# A Nanobody Against an Acidic Helical Surface

Target, the Conserved domain protein from Acaryochloris: MAENGVQDRVKLVFSDILDIDLQTISDDLGPDNCDSWDSMNNLRLITALEEEFSISFSMEEISSMVDISRVFELIESKS

Starting nanobody: EVQLVESGGGLVQAGGSLRLSCVASGITISGKRMAWYRQPPGNERDWVATIASKGTAYADSVKGRFTVSRDNAKNTLYLQMNSLEPEDTATYYCWDPKNKIWGQGTLVTVSS

Folding the sequences together gives this model.
């Protein structure tokens, strides 16, 4: 078991919170191309990601989440 | 009090199948993100599968062989394990990430 499924697990959290199909989530998904990624759901995403991975994000890290690929990088760096 | 109780583990020959159950009490699992992990002897716990409201995800080593599902009426999470290999030998745990609750685990031993 080499990987802990970071990208797949992040996509599941996004699918849950943003109410979008898992298969439609591309690596460039961001607030500019996803209407449901608004400020309220951004807070819900952060909370769910912290739960899923047992981590805490800093304010700087949260403000840097301009797309889902950045989220992958942050979580991988904190694992 | 939130509890998760796994069952269904046992000894099985390679190529065989088992279905694990995780009965939840104190929470309703319908629509919640829930997961299965496993801990091989002498190793760390590894993620196996997650079920969420709109999908599932699997570790690469189990894709196509394992299926996670739930029965909301029984408040029970399942893991169907097919085409078992000796490397699948582990204690299997269900996990509620929101409440940070592990089950007690159920041992699966796959012999060649």
């Amino acid at each position: 078991m080499a990987e802990n499924g970071v990208q797949d697990r992040v996509k599941l959290v996004f699918s849950d919170i943003l109410d979008i199909d898992l298969q439609t989530i591309s690596d460039d998904l961001g607030p500019d191309n996803c209407d449901s990624w608004d400020s309220m759901n951004n807070l819900r995403l952060i909370t769910a990601l912290e739960e899923e991975f047992s981590i805490s994000f800093s304010m700087e890290e949260i403000s840097s989440m301009v797309d889902i690929s950045r989220v992958f990088e942050l979580i991988e760096s904190k694992s | 009090e939130v509890q998760l109780v796994e069952s269904g583990g046992g000894l099985v020959q390679a190529g065989g199948s088992l279905r694990l159950s995780c009965v939840a009490s104190g929470i309703t699992i319908s629509g919640k993100r829930m997961a299965w992990y496993r801990q091989p002897p002498g190793n760390e716990r590894d993620w196996v599968a997650t079920i969420a409201s709109k999908g599932t995800a699997y570790a690469d080593s189990v894709k196509g062989r394992f299926t996670v599902s739930r029965d909301n009426a029984k408040n029970t999470l399942y893991l169907q394990m097919n085409s078992l290999e000796p490397e699948d030998t582990a204690t299997y745990y269900c996990w509620d990430p929101k409440n940070k609750i592990w089950g007690q685990g159920t041992l699966v031993t796959v012999s060649s």

## The two chains and the site

The structures and binding effects described here were all computed; none was measured. Residues are numbered sequentially along each chain, not by an antibody scheme.

The binding site on the target was mostly helical and rich in acid. Asp8, Asp16, Glu51 and Glu52 lay in helices and Asp19 in a loop, with Leu12 and Val13 supplying a small greasy patch.

The starting binder met this surface with all three CDRs and some framework. In CDR1, Arg33 formed salt bridges with the target's Glu51 and Glu52. In CDR2, Thr50, Ala52 and Ala57 lay against the target's Leu12, Ser53 hydrogen-bonded to its Asp16, and Lys54 paired with its Asp19. In CDR3, Lys98 rested on its Glu51. From the framework, Trp47 covered the target's Asn4, Gly5 and Arg9, while Lys63 paired with its Asp8.

Each variant below was built on the best design so far, called the reference. At first, that was the starting binder.

## The CDR2 loop over Leu12 and Asp19

In the Lys54→Ala + Gly55→Pro variant, recognition of the target was predicted to be far poorer than in the reference. Lys54 of the binder had held a salt bridge with the target's Asp19, and Gly55 had only grazed its Leu12. The model gave no dependable placement for the new residues. Alanine has no charge to offer Asp19, which probably hurt, but the proline came with it and the two effects cannot be separated. The reference was kept.

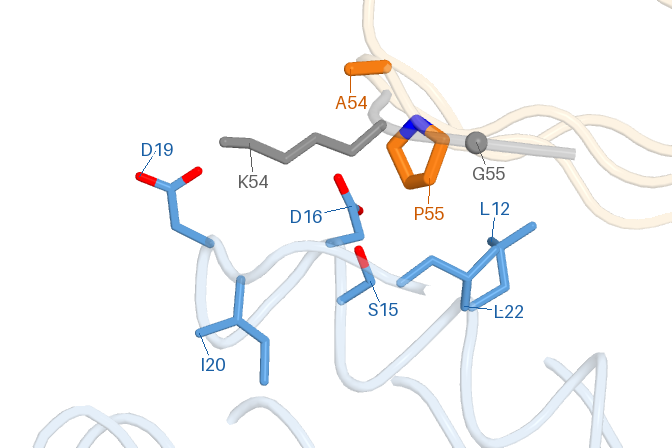
Close-up of Lys54→Ala + Gly55→Pro, with the old side chains in gray, the new ones in orange and target residues including Leu12, Asp16 and Asp19 in blue. In every panel, a dashed line is a polar contact in that particular model; the description keeps to bonds found in a majority of the models.

Computed scoring of Ala57→Leu against the target placed it far below the reference. Ala57, also in CDR2, had sat snugly against the target's Asp8 and Leu12. No trustworthy pose emerged for the leucine. Since this was a single change, the loss belonged to it; the likely reason is size, with too little room for a larger side chain. The reference again stood.

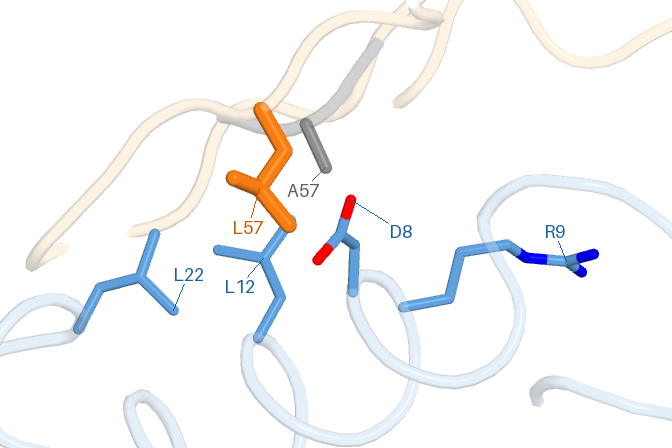
Close-up of Ala57→Leu with the target's Asp8, Arg9, Leu12 and Leu22.

## CDR3 beside Glu51 and Glu52

Evaluated: Pro97→Met. This binder was predicted to bind more strongly than the reference. Pro97 had scarcely met the target's Glu51 and Glu52, whereas Met97 lay against both. Nearby, the binder's Arg33 shifted, gaining a salt bridge with the target's Asp16 and contact with Ala48 while giving up its contacts with Val13 and Glu52. Thr50 gained a hydrogen bond to Glu52. Methionine's longer side chain plausibly filled space that proline had left open. Met97 was carried forward into the new reference.

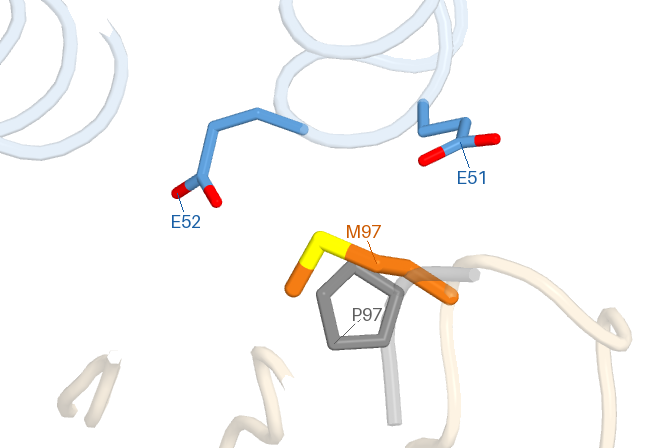
Close-up of Pro97→Met with the target's Glu51 and Glu52.

## From the CDR2 rim to its floor

The Thr56→Trp variant, set against the reference, was predicted to be a much weaker binder of the target. Thr56 had only skimmed the target's Leu12, and Trp56 did little more, brushing Leu12 and Leu22. Meanwhile, the binder's Lys54 lost its packing against Asp19, and Met97 its packing against Glu51. The bulk of tryptophan may have disturbed these neighbors without earning a firm contact of its own. The reference did not change.

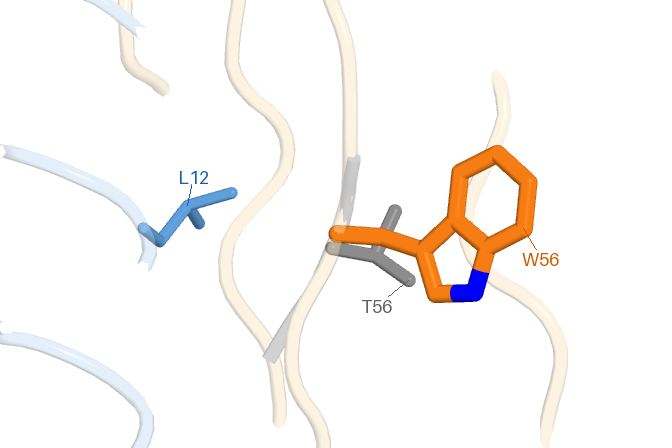
Close-up of Thr56→Trp with the target's Leu12.

Thr50→Ser + Lys98→Leu vs. the reference (predicted binding): a large advantage to the reference. Thr50 had packed against the target's Leu12 and Glu52 and hydrogen-bonded to Glu52; Ser50 merely grazed Leu12. Leu98 made no lasting contact where Lys98 had rested on Glu51. Arg33 also lost its salt bridge with Glu51, and a new hydrogen bond from Lys54 to the backbone of Asp19 did not compensate. Losing a positive charge beside Glu51 was probably unhelpful, but the pair does not reveal which change cost more. Neither was adopted.

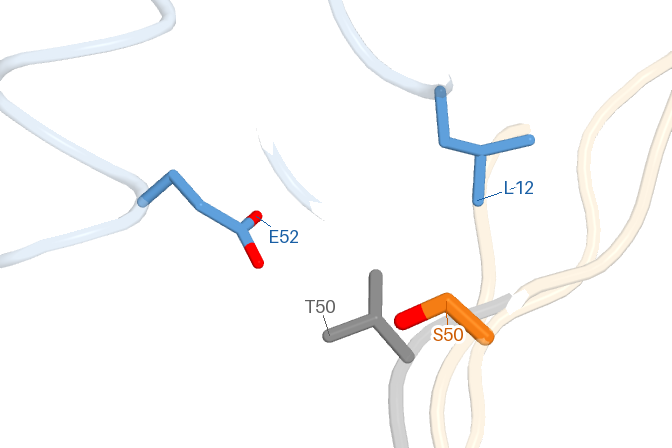
Close-up of the Thr50→Ser change with the target's Leu12 and Glu52.

## Arg33 in CDR1

Taken together, Arg33→Tyr + Met97→Ser appeared in the model to disfavor binding strongly. In the reference, Arg33 formed salt bridges with the target's Asp16 and Glu51 and lay along Ala48, while Met97 covered Glu51 and Glu52. Neither replacement could be placed reliably. Tyrosine cannot supply arginine's positive charge, a likely handicap among these acids, although the loss of Met97 may have contributed. The reference remained in place.

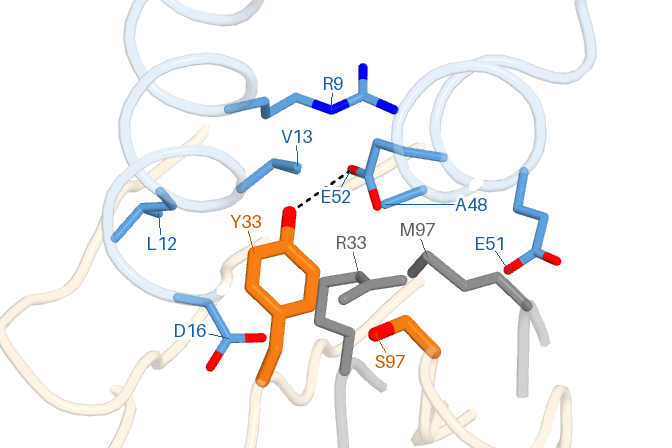
Close-up of Arg33→Tyr + Met97→Ser with target residues including Asp16, Ala48, Glu51 and Glu52.

In the Arg33→Ser variant, recognition of the target was predicted to be far poorer than in the reference. Here Met97 was untouched, so the loss could be assigned to position 33. The short, neutral serine could not replace arginine's salt bridges with the target's Asp16 and Glu51, and the model found no convincing pose for it. The missing charge is the simplest explanation. Arg33 was retained.

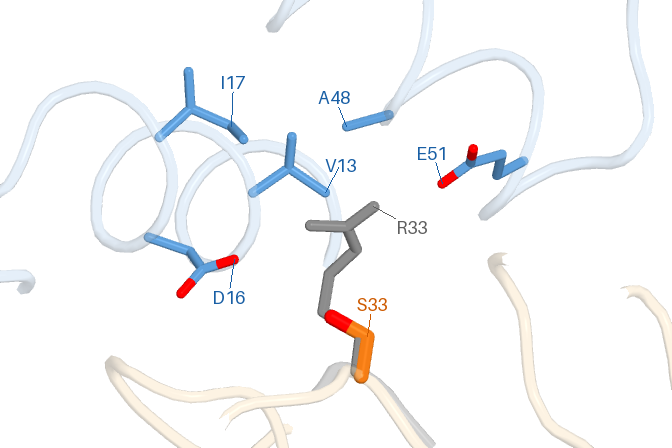
Close-up of Arg33→Ser, laid onto the earlier design's pose, with target residues including Asp16, Ala48 and Glu51.

## CDR2 around Thr50, Lys54 and Thr56

Computed scoring of Thr50→Val + Ala59→Val against the target placed it far below the reference. Val50 still packed on the target's Leu12 but lost Thr50's contact and hydrogen bond with Glu52. Val59 lightly touched Asn4, where Ala59 had made no steady contact. Elsewhere, Ala52 drew away from Asp16, and both Met97 and Lys98 from Glu51. Valine has no hydroxyl with which to hydrogen-bond to Glu52, a plausible part of the loss, though Val59 may also have contributed. The design was set aside.

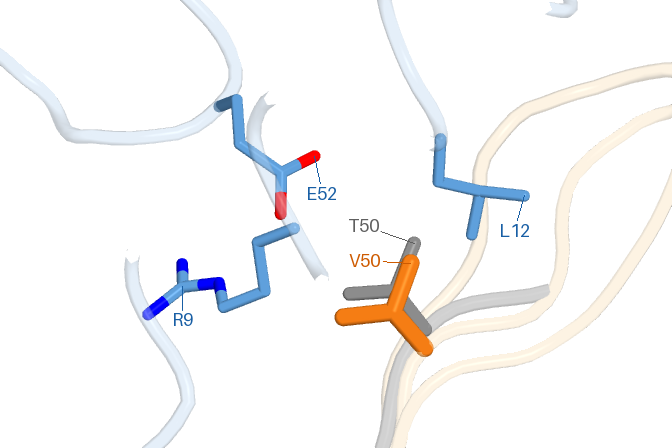
Close-up of the Thr50→Val change with the target's Arg9, Leu12 and Glu52.

Evaluated: Thr56→Val. This binder was predicted to bind more strongly than the reference. Yet the contacts hardly moved: valine, like threonine, just touched the target's Leu12. Valine is similar in size but less polar, which may suit a place beside a leucine, but the contacts alone do not explain the gain. Val56 joined Met97 in the new reference.

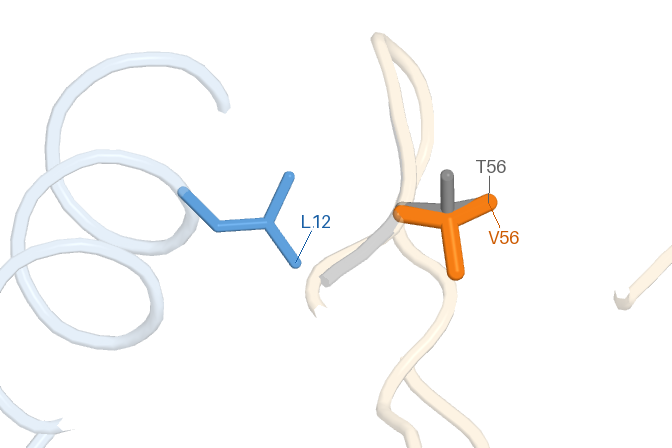
Close-up of Thr56→Val with the target's Leu12.

The Val56→Met variant, set against the reference, was predicted to be a weaker binder of the target. Met56 touched the target's Leu12 as faintly as Val56 had, while the binder's Lys54 lost its packing against Asp19. The longer side chain perhaps fitted this spot less well. Val56 stayed.

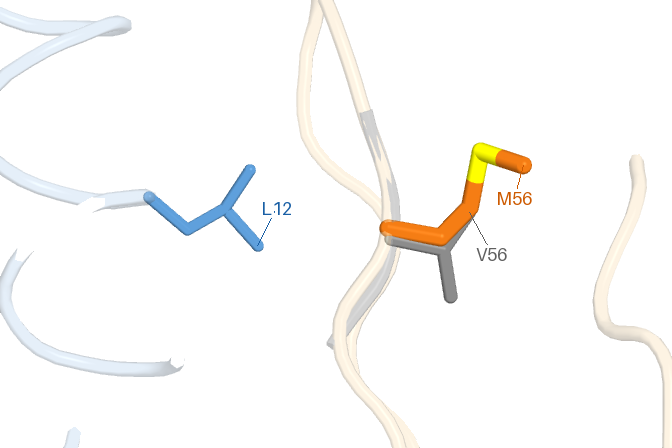
Close-up of Val56→Met with the target's Leu12.

Lys54→Arg vs. the reference (predicted binding): roughly a tie. Lys54 had packed on the target's Asp19 and Ile20 and formed a salt bridge with Asp19. Arg54 preserved all of this and added a salt bridge with Asp21. Both side chains are long and positively charged, which probably explains why they were interchangeable; the extra pairing brought no visible benefit. The reference kept its lysine.

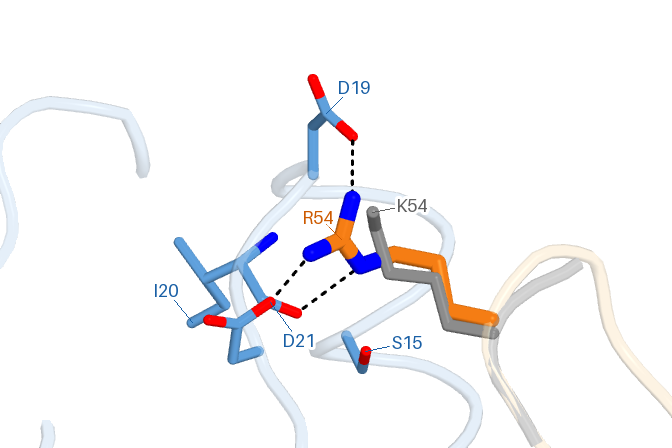
Close-up of Lys54→Arg with the target's Ser15, Asp19, Ile20 and Asp21.

## The charged contacts of CDR3 and CDR1

Taken on its own, Lys98→Asp appeared in the model to disfavor binding strongly. Lys98 had rested on the target's Glu51; Asp98 set a negative charge near that same glutamate. The binder's Arg33 also lost its contact with Ala48. Repulsion between like charges is the likely cause. Lys98 was preserved.

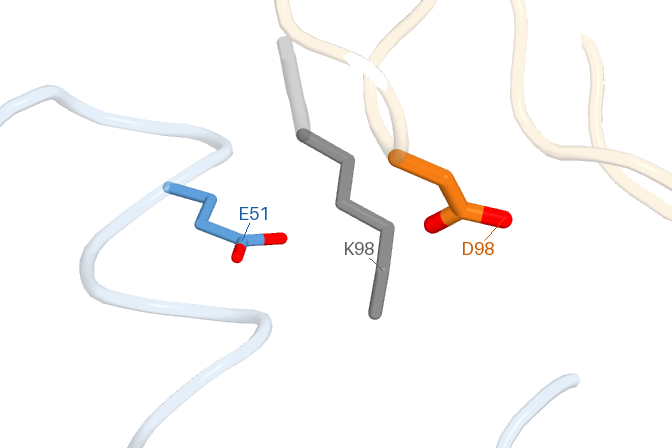
Close-up of Lys98→Asp with the target's Glu51.

In the Arg33→His + Ser53→Arg variant, recognition of the target was predicted to be far poorer than in the reference. His33 packed on the target's Leu12 and Val13 and hydrogen-bonded to Glu52, but the salt bridges of Arg33 with Asp16 and Glu51 were gone. Arg53 formed a salt bridge with Asp19, packed on Asp16 and hydrogen-bonded to its backbone. Thr50 meanwhile lost its contacts with Glu52. Histidine usually carries less positive charge than arginine, which may have mattered, but the paired changes leave the blame unsettled. Neither was kept.

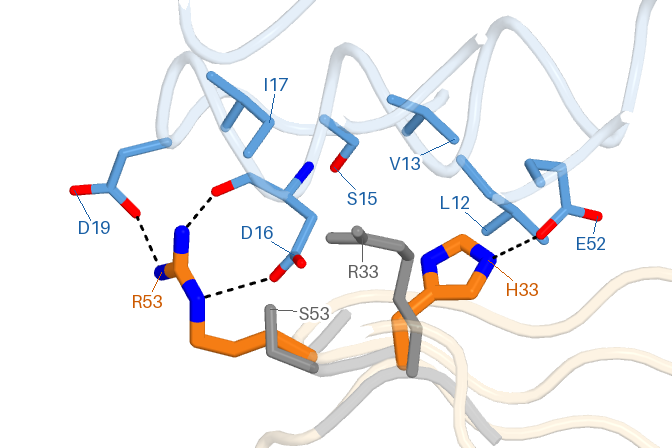
Close-up of Arg33→His + Ser53→Arg with target residues including Leu12, Val13, Asp16, Asp19 and Glu52.

## The edges of CDR2 and CDR1

Computed scoring of Ala57→His + Ala59→Gln against the target placed it far below the reference. Ala57 had packed on the target's Asp8 and Arg9, and Ala59 had lightly touched Asn4. Neither new side chain settled into a dependable position. Both were larger than alanine, so crowding is a reasonable suspicion, shared between them. The reference was unchanged.

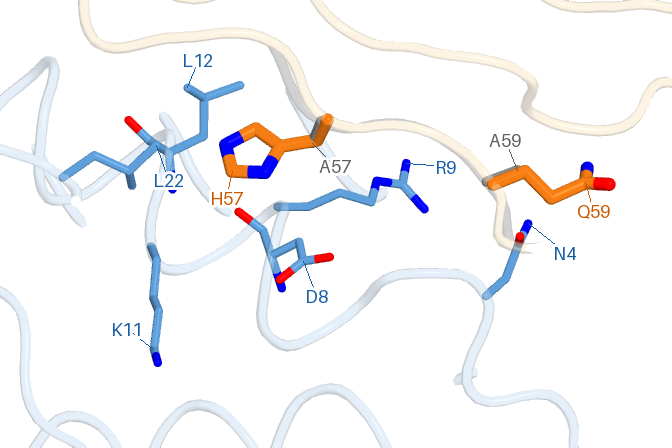
Close-up of Ala57→His + Ala59→Gln, laid onto the earlier design's pose, with target residues including Asn4, Asp8, Arg9 and Leu12.

Evaluated: Gly55→Leu. This binder was predicted to bind much more weakly than the reference. Gly55 had made only slight contact with the target's Leu12, and the model offered no reliable position for Leu55. Glycine has no side chain, so added bulk probably did the damage, even with a greasy neighbor at hand. Gly55 was kept.

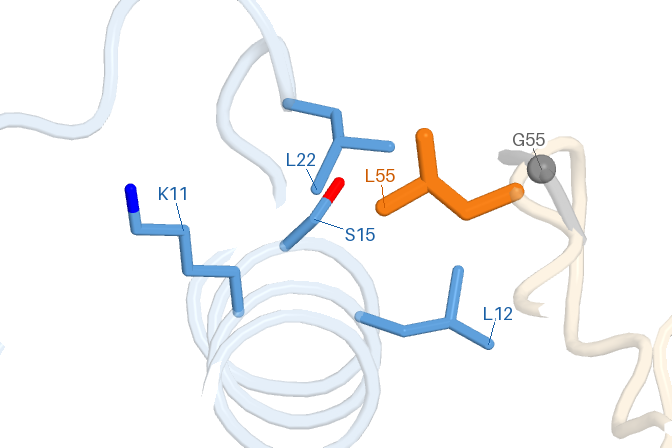
Close-up of Gly55→Leu, laid onto the earlier design's pose, with the target's Lys11, Leu12, Ser15 and Leu22.

The Lys32→Arg + Ser53→Arg variant, set against the reference, was predicted to be a stronger binder of the target. Residue 32, in CDR1, made no steady contact before or after. Ser53 had hydrogen-bonded to the target's Asp16; Arg53 formed a salt bridge with it, and hydrogen bonds ran both from its side chain to Asp16's backbone and from its own backbone to Asp16. The packing of Lys54 on Asp19 and of Lys98 on Glu51 was lost. Arginine's positive charge plausibly suited Asp16, though the share owed to Arg32 is unknown. Both changes entered the reference.

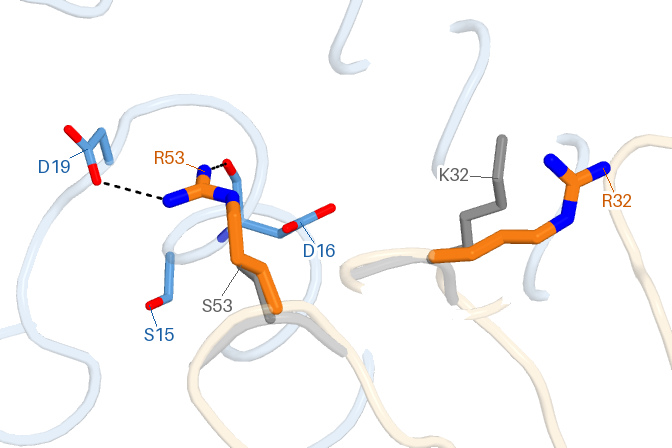
Close-up of Lys32→Arg + Ser53→Arg with the target's Ser15, Asp16 and Asp19.

## The finished interface

This last reference was the best design overall. It carried Arg32, Arg53, Val56 and Met97, and was predicted to bind far more strongly than the starting binder.

Final design: EVQLVESGGGLVQAGGSLRLSCVASGITISGRRMAWYRQPPGNERDWVATIARKGVAYADSVKGRFTVSRDNAKNTLYLQMNSLEPEDTATYYCWDMKNKIWGQGTLVTVSS

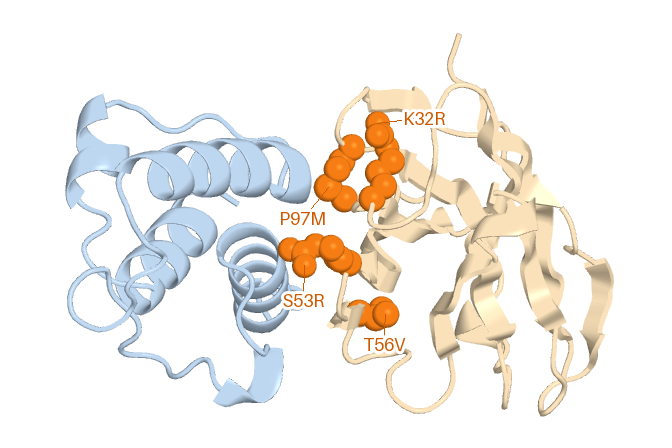
The whole final complex, with the target in pale blue, the binder in pale orange and the side chains that differ from the start as orange spheres.

## What this target wants from a binder

The predictions favor positive charge set against the target's acids. Arg33, facing Asp16 and Glu51, was the clearest case: serine alone was costly, and tyrosine and histidine also fared badly in paired changes. Position 54 accepted lysine or arginine opposite Asp19. Position 98 favored lysine near Glu51, where aspartate was harmful. Arg53 looked promising against Asp16, but it succeeded only alongside Arg32 and with Arg33 intact.

Between these charges, fit mattered. The predictions favor alanine at 57 and glycine at 55, where leucine was costly in each case. Position 56 preferred compact valine to threonine, methionine or tryptophan. Threonine at 50 could both touch Leu12 and hydrogen-bond to Glu52; serine and valine did worse, though never tested alone. At 97, methionine covered Glu51 and Glu52 better than proline.

Trp47 and Lys63 also contributed contacts, but were never varied. The binder's Asp60 sat near the target's Asp8, a like-charge pairing that remains untested. On these predictions, the things to avoid are negative charge facing the acids, loss of Arg33, and bulk where CDR2 runs close to the target.